Tuning a minibinder against a MoaD family protein

The starting design is an 87-residue minibinder that lays its first and third helices against a MoaD family protein from Bacillales. All structures and binding effects described here are inferred by computation rather than observed in experiments.

Target sequence: MQIKVFANFREICGGKSVTLDLTPPQTVASVLDALIDQYPPMKEELFTEQKTLKPLVHVFVNGQNIIHLDGLKTKVESKDEIALFPPVAGG

Starting design: LSILAQIAAYFEELVRLRELGDKRGLRRTFKEFVNFVARNAARMTEADLKGVELIAEFMEEFLGSEEKDYQELMRIIERIRERLRRQ

On helix 1, binder L4, I7, A8 and F11 gather around V88 in the target's tail, while F11, E12 and V15 meet target H58 on a strand. Binder R18 and E19 reach the target's G63 to H68 stretch. On helix 3, binder L54 sits among target A7, P86 and V88, and binder F58 and F62 cover target F60 and F85. Binder E57 and E61 form salt bridges with target R10 and K4, respectively.

Each trial mutates the best binder so far, called the incumbent, and is judged against it.

Is the F58I variant predicted to hold the target more tightly? Seemingly not; its modelled grip loosens greatly. Binder F58 lies against the aromatic rings of target F60 and F85, and with isoleucine there, the binder cannot be placed reliably. A smaller, branched side chain probably cannot supply the broad nonpolar face that this patch favors.

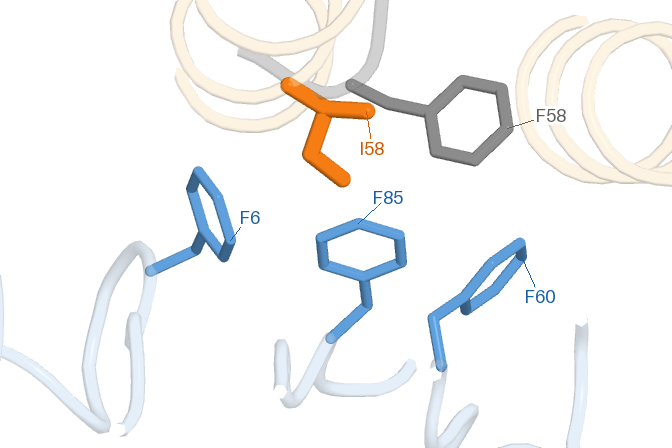
F58I beside target F6, F60 and F85, with the old side chain in gray, the new one in orange and target residues in blue. In every panel, a dashed line is a polar contact in that particular model; some don't hold up in repeat predictions, and the text doesn't count them.

Would F11Y make the binder better? Probably, yes. The ring on helix 1 still touches target H58 and V88, exchanges target F85 for P87, and gains a hydrogen bond to the backbone of target P86. The added hydroxyl plausibly anchors the tail while preserving aromatic packing. This variant becomes the incumbent.

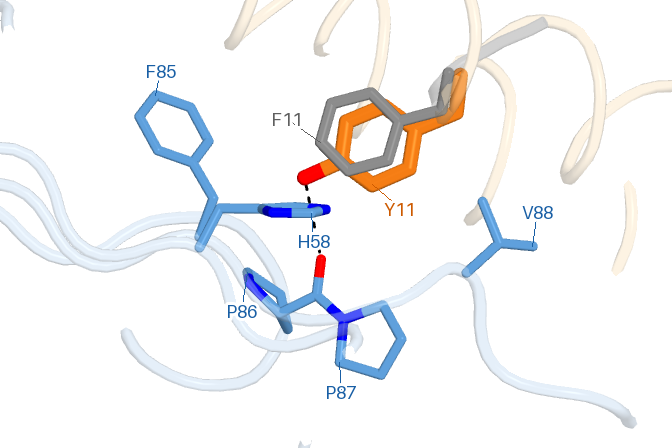
F11Y among target H58, F85, P86, P87 and V88.

Would A8V/Y11W/E61Y compromise the binder's predicted hold? Yes, it likely would. Valine at position 8 still meets target V88, but tryptophan at 11 gives up the hydrogen bond to target P86. Tyrosine at 61 trades the salt bridge to target K4 for contacts with target E81 and A83. Elsewhere, binder L4 and E12 lose contacts. The bulky tryptophan may unsettle helix 1, though this trial cannot separate the three mutations.

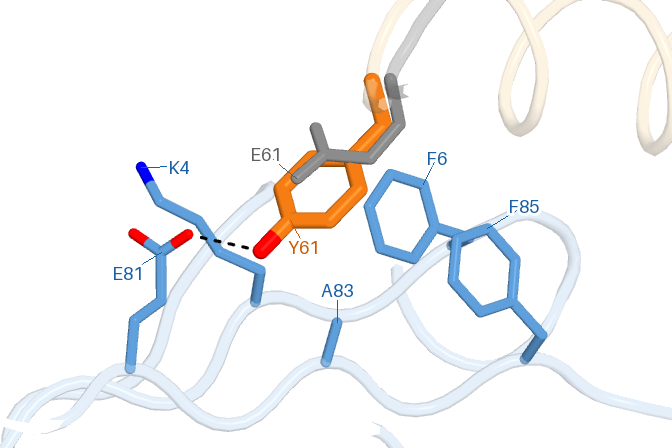
E61Y with target K4, F6, E81, A83 and F85.

Is the V15L variant expected to bind more tightly? Seemingly not; its predicted grip is far weaker. Valine touches only target H58, whereas leucine also reaches target F60 and F85. Binder E12 and E19 pick up contacts too, but Y11 comes away from target H58 and P87, and E12 from target L56. The longer side chain may wedge its neighbors out of place, so added contacts need not mean a better fit.

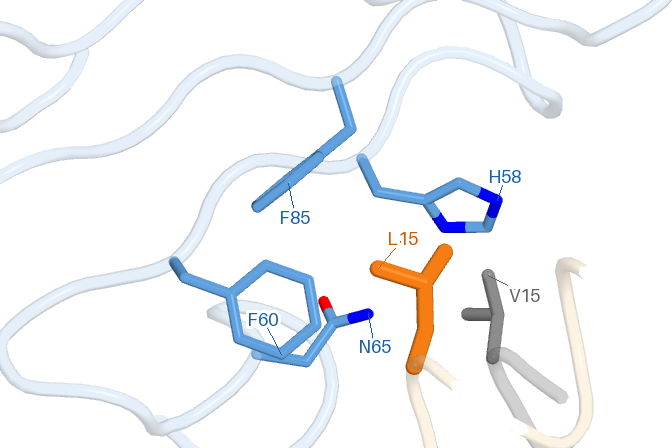
V15L near target H58, F60, N65 and F85.

Would L54Y improve the design? Probably not; it looks far worse. The leucine on helix 3 nestles among target A7, P86 and V88, and the tyrosine variant yields no dependable model of the complex. The space between these loops is probably too tight for a large ring.

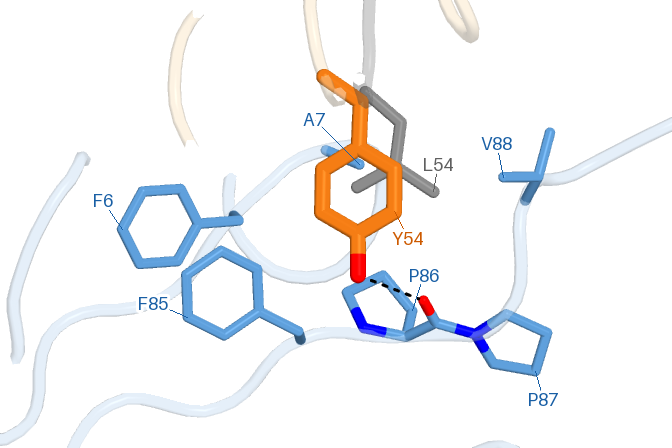
L54Y with target A7, P86, V88 and their neighbors.

Would R18A/E57Q/F62M weaken the modelled hold? Unlikely; it probably stays about the same. Alanine drops the hydrogen bond to target G63. Glutamine loses the salt bridge to target R10 but keeps the bond to the backbone of target A7, and methionine covers target F60 and F85 as phenylalanine does. Binder E19 gains contacts with target F60 and H68. The changes may be individually mild or may cancel, and the incumbent stays.

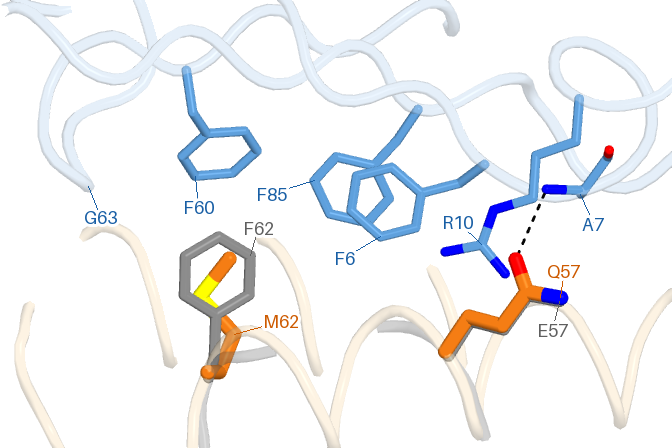
E57Q and F62M with target A7, R10, F60 and F85.

Does E61Y alone give a tighter predicted grip? Seemingly yes. The glutamate on helix 3 pairs with target K4 but also lies near the negative charge of target E81. Tyrosine forfeits the salt bridge, retains target F6 and F85, and adds packing against target A83 and E81, with a hydrogen bond to the latter. Broader coverage and relief of repulsion could both contribute. E61Y joins F11Y in the incumbent, and its success suggests that the earlier A8V/Y11W/E61Y setback involves the helix 1 mutations.

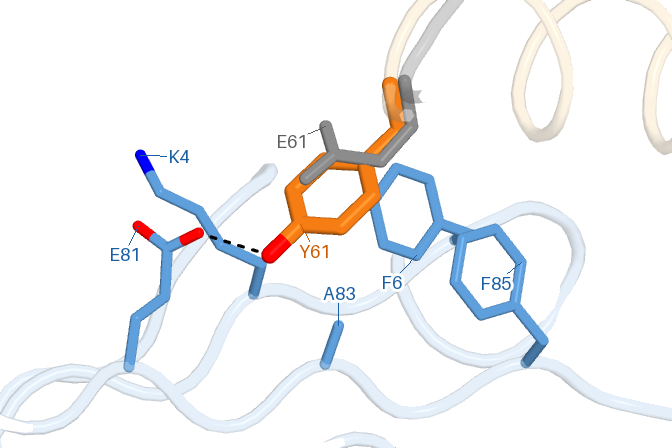
E61Y beside target K4, F6, E81, A83 and F85.

Would E12T/V15I/E57H make a better binder? Probably not; it looks much worse. Threonine loses the glutamate's contact with target L56 and its hydrogen bond to target H58, although isoleucine at 15 still touches that histidine. At position 57, the new side chain leans on target F6 and abandons target A7 and R10. Binder I7 also leaves target V88. Losing polar anchors on both helices is a plausible cause, but no single mutation can be blamed.

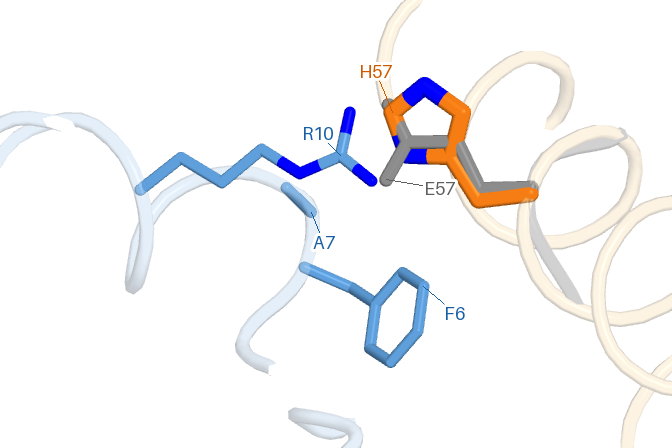
E57H near target F6, A7 and R10.

Would G51W compromise the computed hold on the target? Yes, likely by a wide margin. This helix 3 glycine only grazes target V88. Tryptophan presses against target V88 and G91, while binder L4 and I7 lose V88 and binder Y11 loses target P87. Glycine seems to leave room for the target's tail to settle against helix 1.

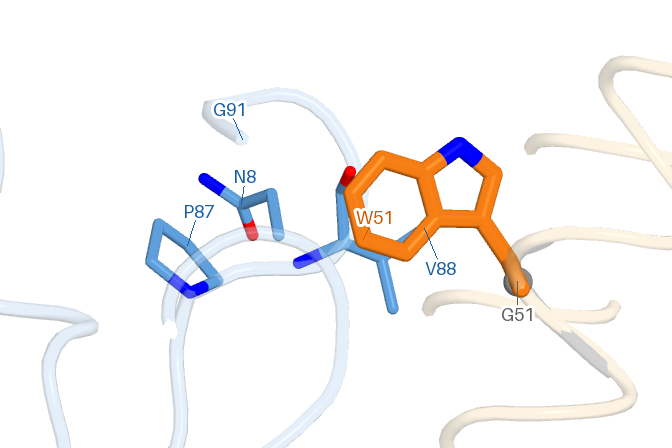
G51W with target N8, P87, V88 and G91.

Is the E57Q variant predicted to hold on more firmly? Seemingly not; its grip stays similar. Glutamine keeps the hydrogen bond to the backbone of target A7 and rests against target R10 without a salt bridge. The charge pair therefore looks dispensable, as surface salt bridges often are because water competes for both partners. The incumbent is unchanged.

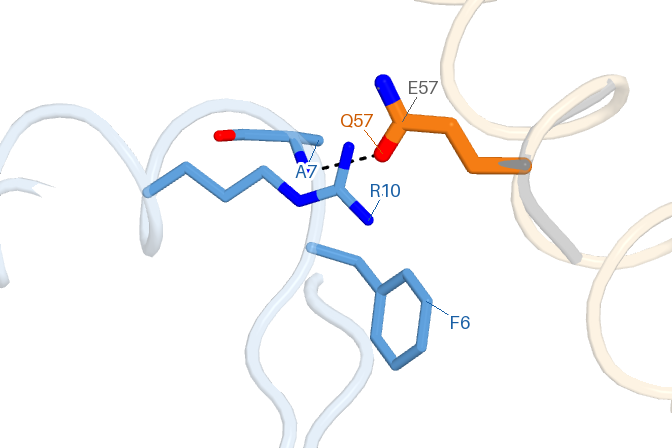
E57Q beside target F6, A7 and R10.

Would Y11V/L54E/F62Y make the binder better? Probably not; it looks far worse, and no trustworthy bound arrangement emerges. Valine removes the ring and hydroxyl that engage the target's tail, glutamate brings a charge to the nonpolar site among target A7, P86 and V88, and tyrosine adds a hydroxyl near target F60 and F85. Any of these could contribute.

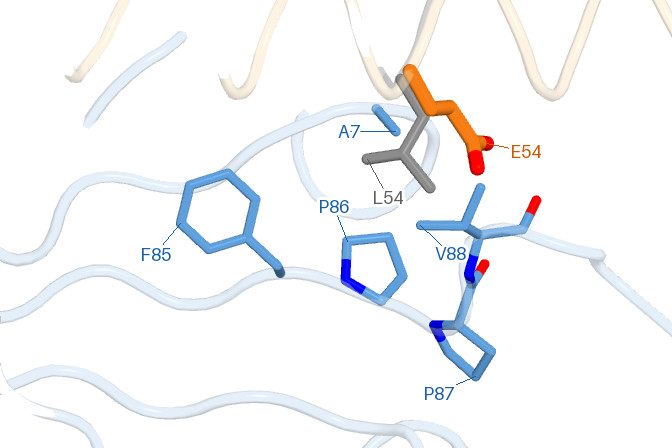
L54E among target A7, F85, P86, P87 and V88.

Would R18H/E19N/E57Q loosen the predicted hold? Unlikely; the hold would probably tighten. Histidine at 18 preserves the hydrogen bond to the backbone of target G63 and adds packing against target F60. Asparagine at 19 still bonds to target N65, and its backbone now bonds to target H68. Glutamine at 57 retains the bond to target A7. Since E57Q alone is neutral, the gain probably comes from the helix 1 pair, in unknown shares. All three mutations enter the incumbent.

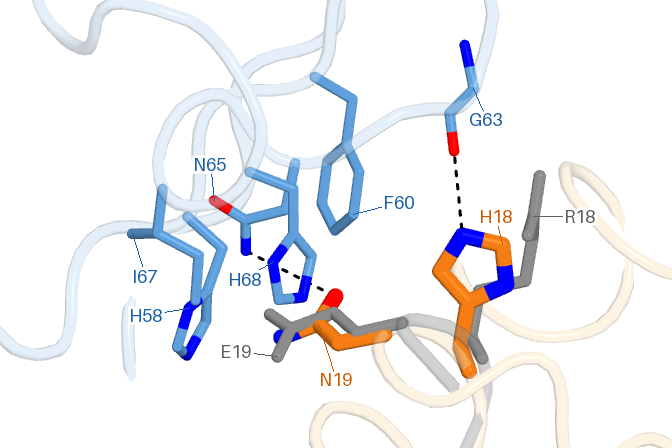
R18H and E19N with target F60, G63, N65 and H68.

Does the L4P variant have a stronger modelled grip? Seemingly not; it stays about level. Leucine touches target V88, whereas proline makes no lasting contact. That contact appears expendable, and proline, usually disruptive within a helix, is often tolerated in the first turn. The incumbent keeps its leucine.

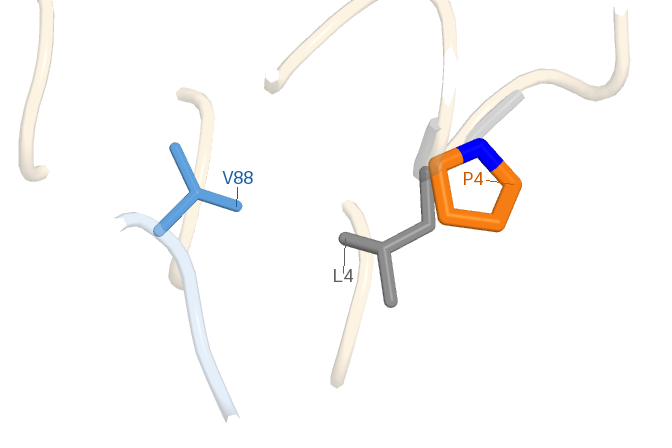
L4P with target V88.

Would Y61F improve the binder? Probably not; it looks unchanged. Phenylalanine covers the same target residues, F6, E81, A83 and F85, without the hydrogen bond to E81. The benefit at position 61 thus seems to come from an uncharged aromatic ring more than from the hydroxyl. Tyrosine stays.

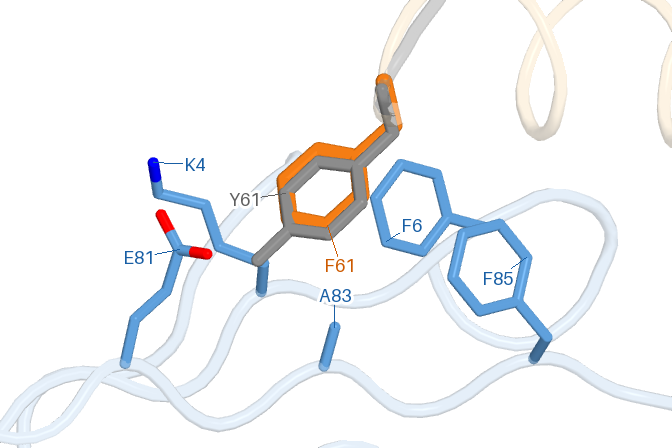
Y61F near target K4, F6, E81, A83 and F85.

Would F58H undermine the predicted hold? Yes, likely severely. Where the binder's phenylalanine rests on target F60 and F85, histidine leaves the complex without a credible arrangement. Histidine is aromatic but smaller and more polar, so together with F58I this suggests that both shape and nonpolar character matter here.

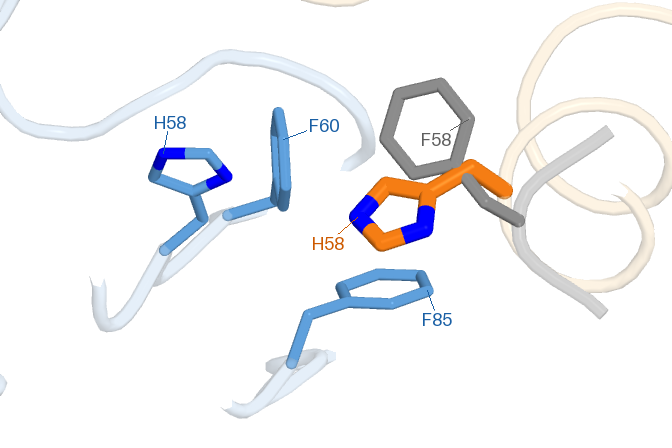
Binder mutation F58H beside target H58, F60 and F85.

Is H18S/L54I/Q57N expected to grip more tightly? Seemingly not; its computed grip loosens sharply. Serine loses the bond to target G63 and only brushes target F60. Asparagine, shorter than glutamine, touches target F6 and no longer bonds to target A7. Isoleucine keeps the leucine's partners, but contacts shift elsewhere, with binder Y11 losing target P87 and binder Y61 losing target E81. The missing backbone bonds may explain the drop, although the altered branching at 54 could also matter.

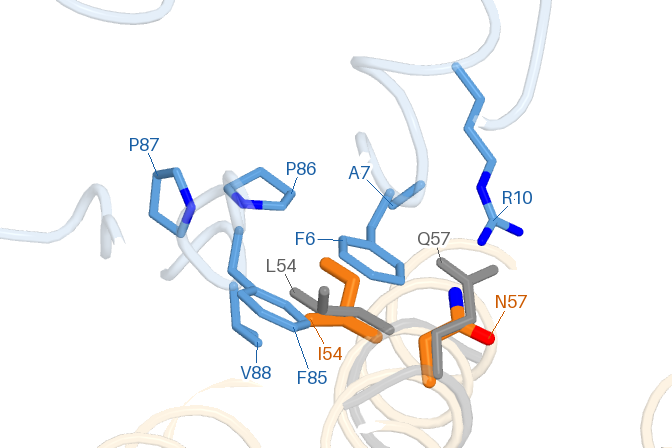
L54I and Q57N with target F6, A7, R10, P86 and V88.

Would N19D/F58L/Y61D make the binder better? Probably not; it looks worse. Aspartate at 19 keeps its bond to target N65 but loses the backbone bond to target H68. Leucine at 58 reaches target F85 but not F60. Aspartate at 61 restores the salt bridge to target K4 while surrendering target E81 and A83, and binder F62 slips off target G63 and F85. Thinner coverage of the aromatic patch is a reasonable explanation, though the mutations are not tested separately.

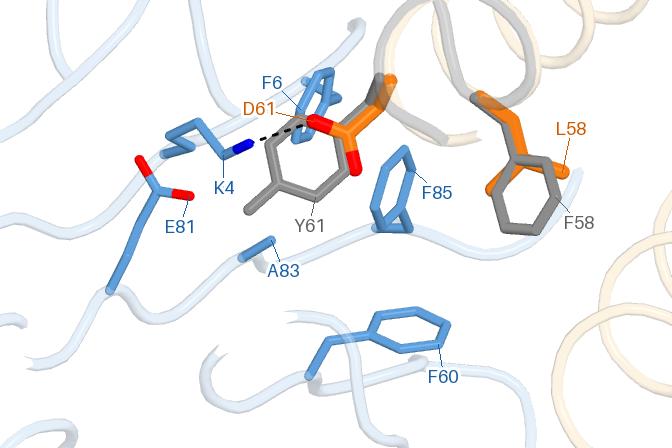
F58L and Y61D with target K4, F6, F60, E81, A83 and F85.

The best design overall carries F11Y/R18H/E19N/E57Q/E61Y. It is predicted to be far better than the start, with a confidently modelled interface.

Final design: LSILAQIAAYYEELVRLHNLGDKRGLRRTFKEFVNFVARNAARMTEADLKGVELIAQFMEYFLGSEEKDYQELMRIIERIRERLRRQ

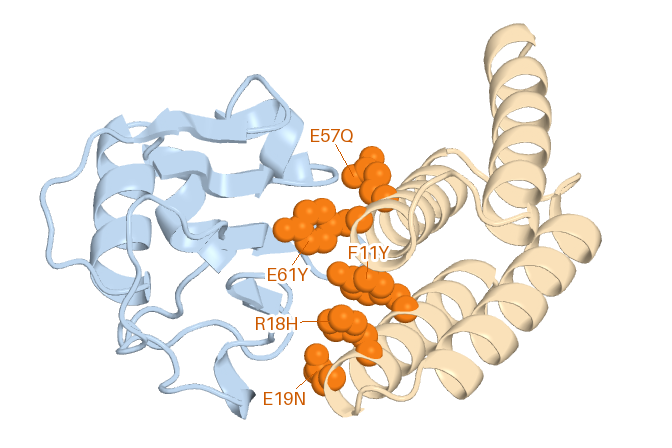
The whole final complex, with the target in pale blue, the binder in pale orange and the side chains that differ from the start as orange spheres.

Against this target, the predictions favor broad nonpolar coverage of target F6, F60 and F85 by helix 3. That means phenylalanine at binder position 58, tyrosine or phenylalanine at 61, and phenylalanine or perhaps methionine at 62. Around the target's tail they favor tyrosine at binder position 11, leucine at 54 and glycine at 51, with a compact valine at 15 beside target H58.

At the edges, the favored designs keep well-placed hydrogen bonds: binder E12 to target H58, binder H18 to target G63, binder N19 to target N65 and H68, and glutamine or glutamate at 57 to target A7. The salt bridges to target K4 and R10 and the contact from binder L4 appear optional. The predictions argue against extra bulk at binder positions 15, 51 and 54, smaller or more polar side chains at 58, and combinations that strip away those edge hydrogen bonds.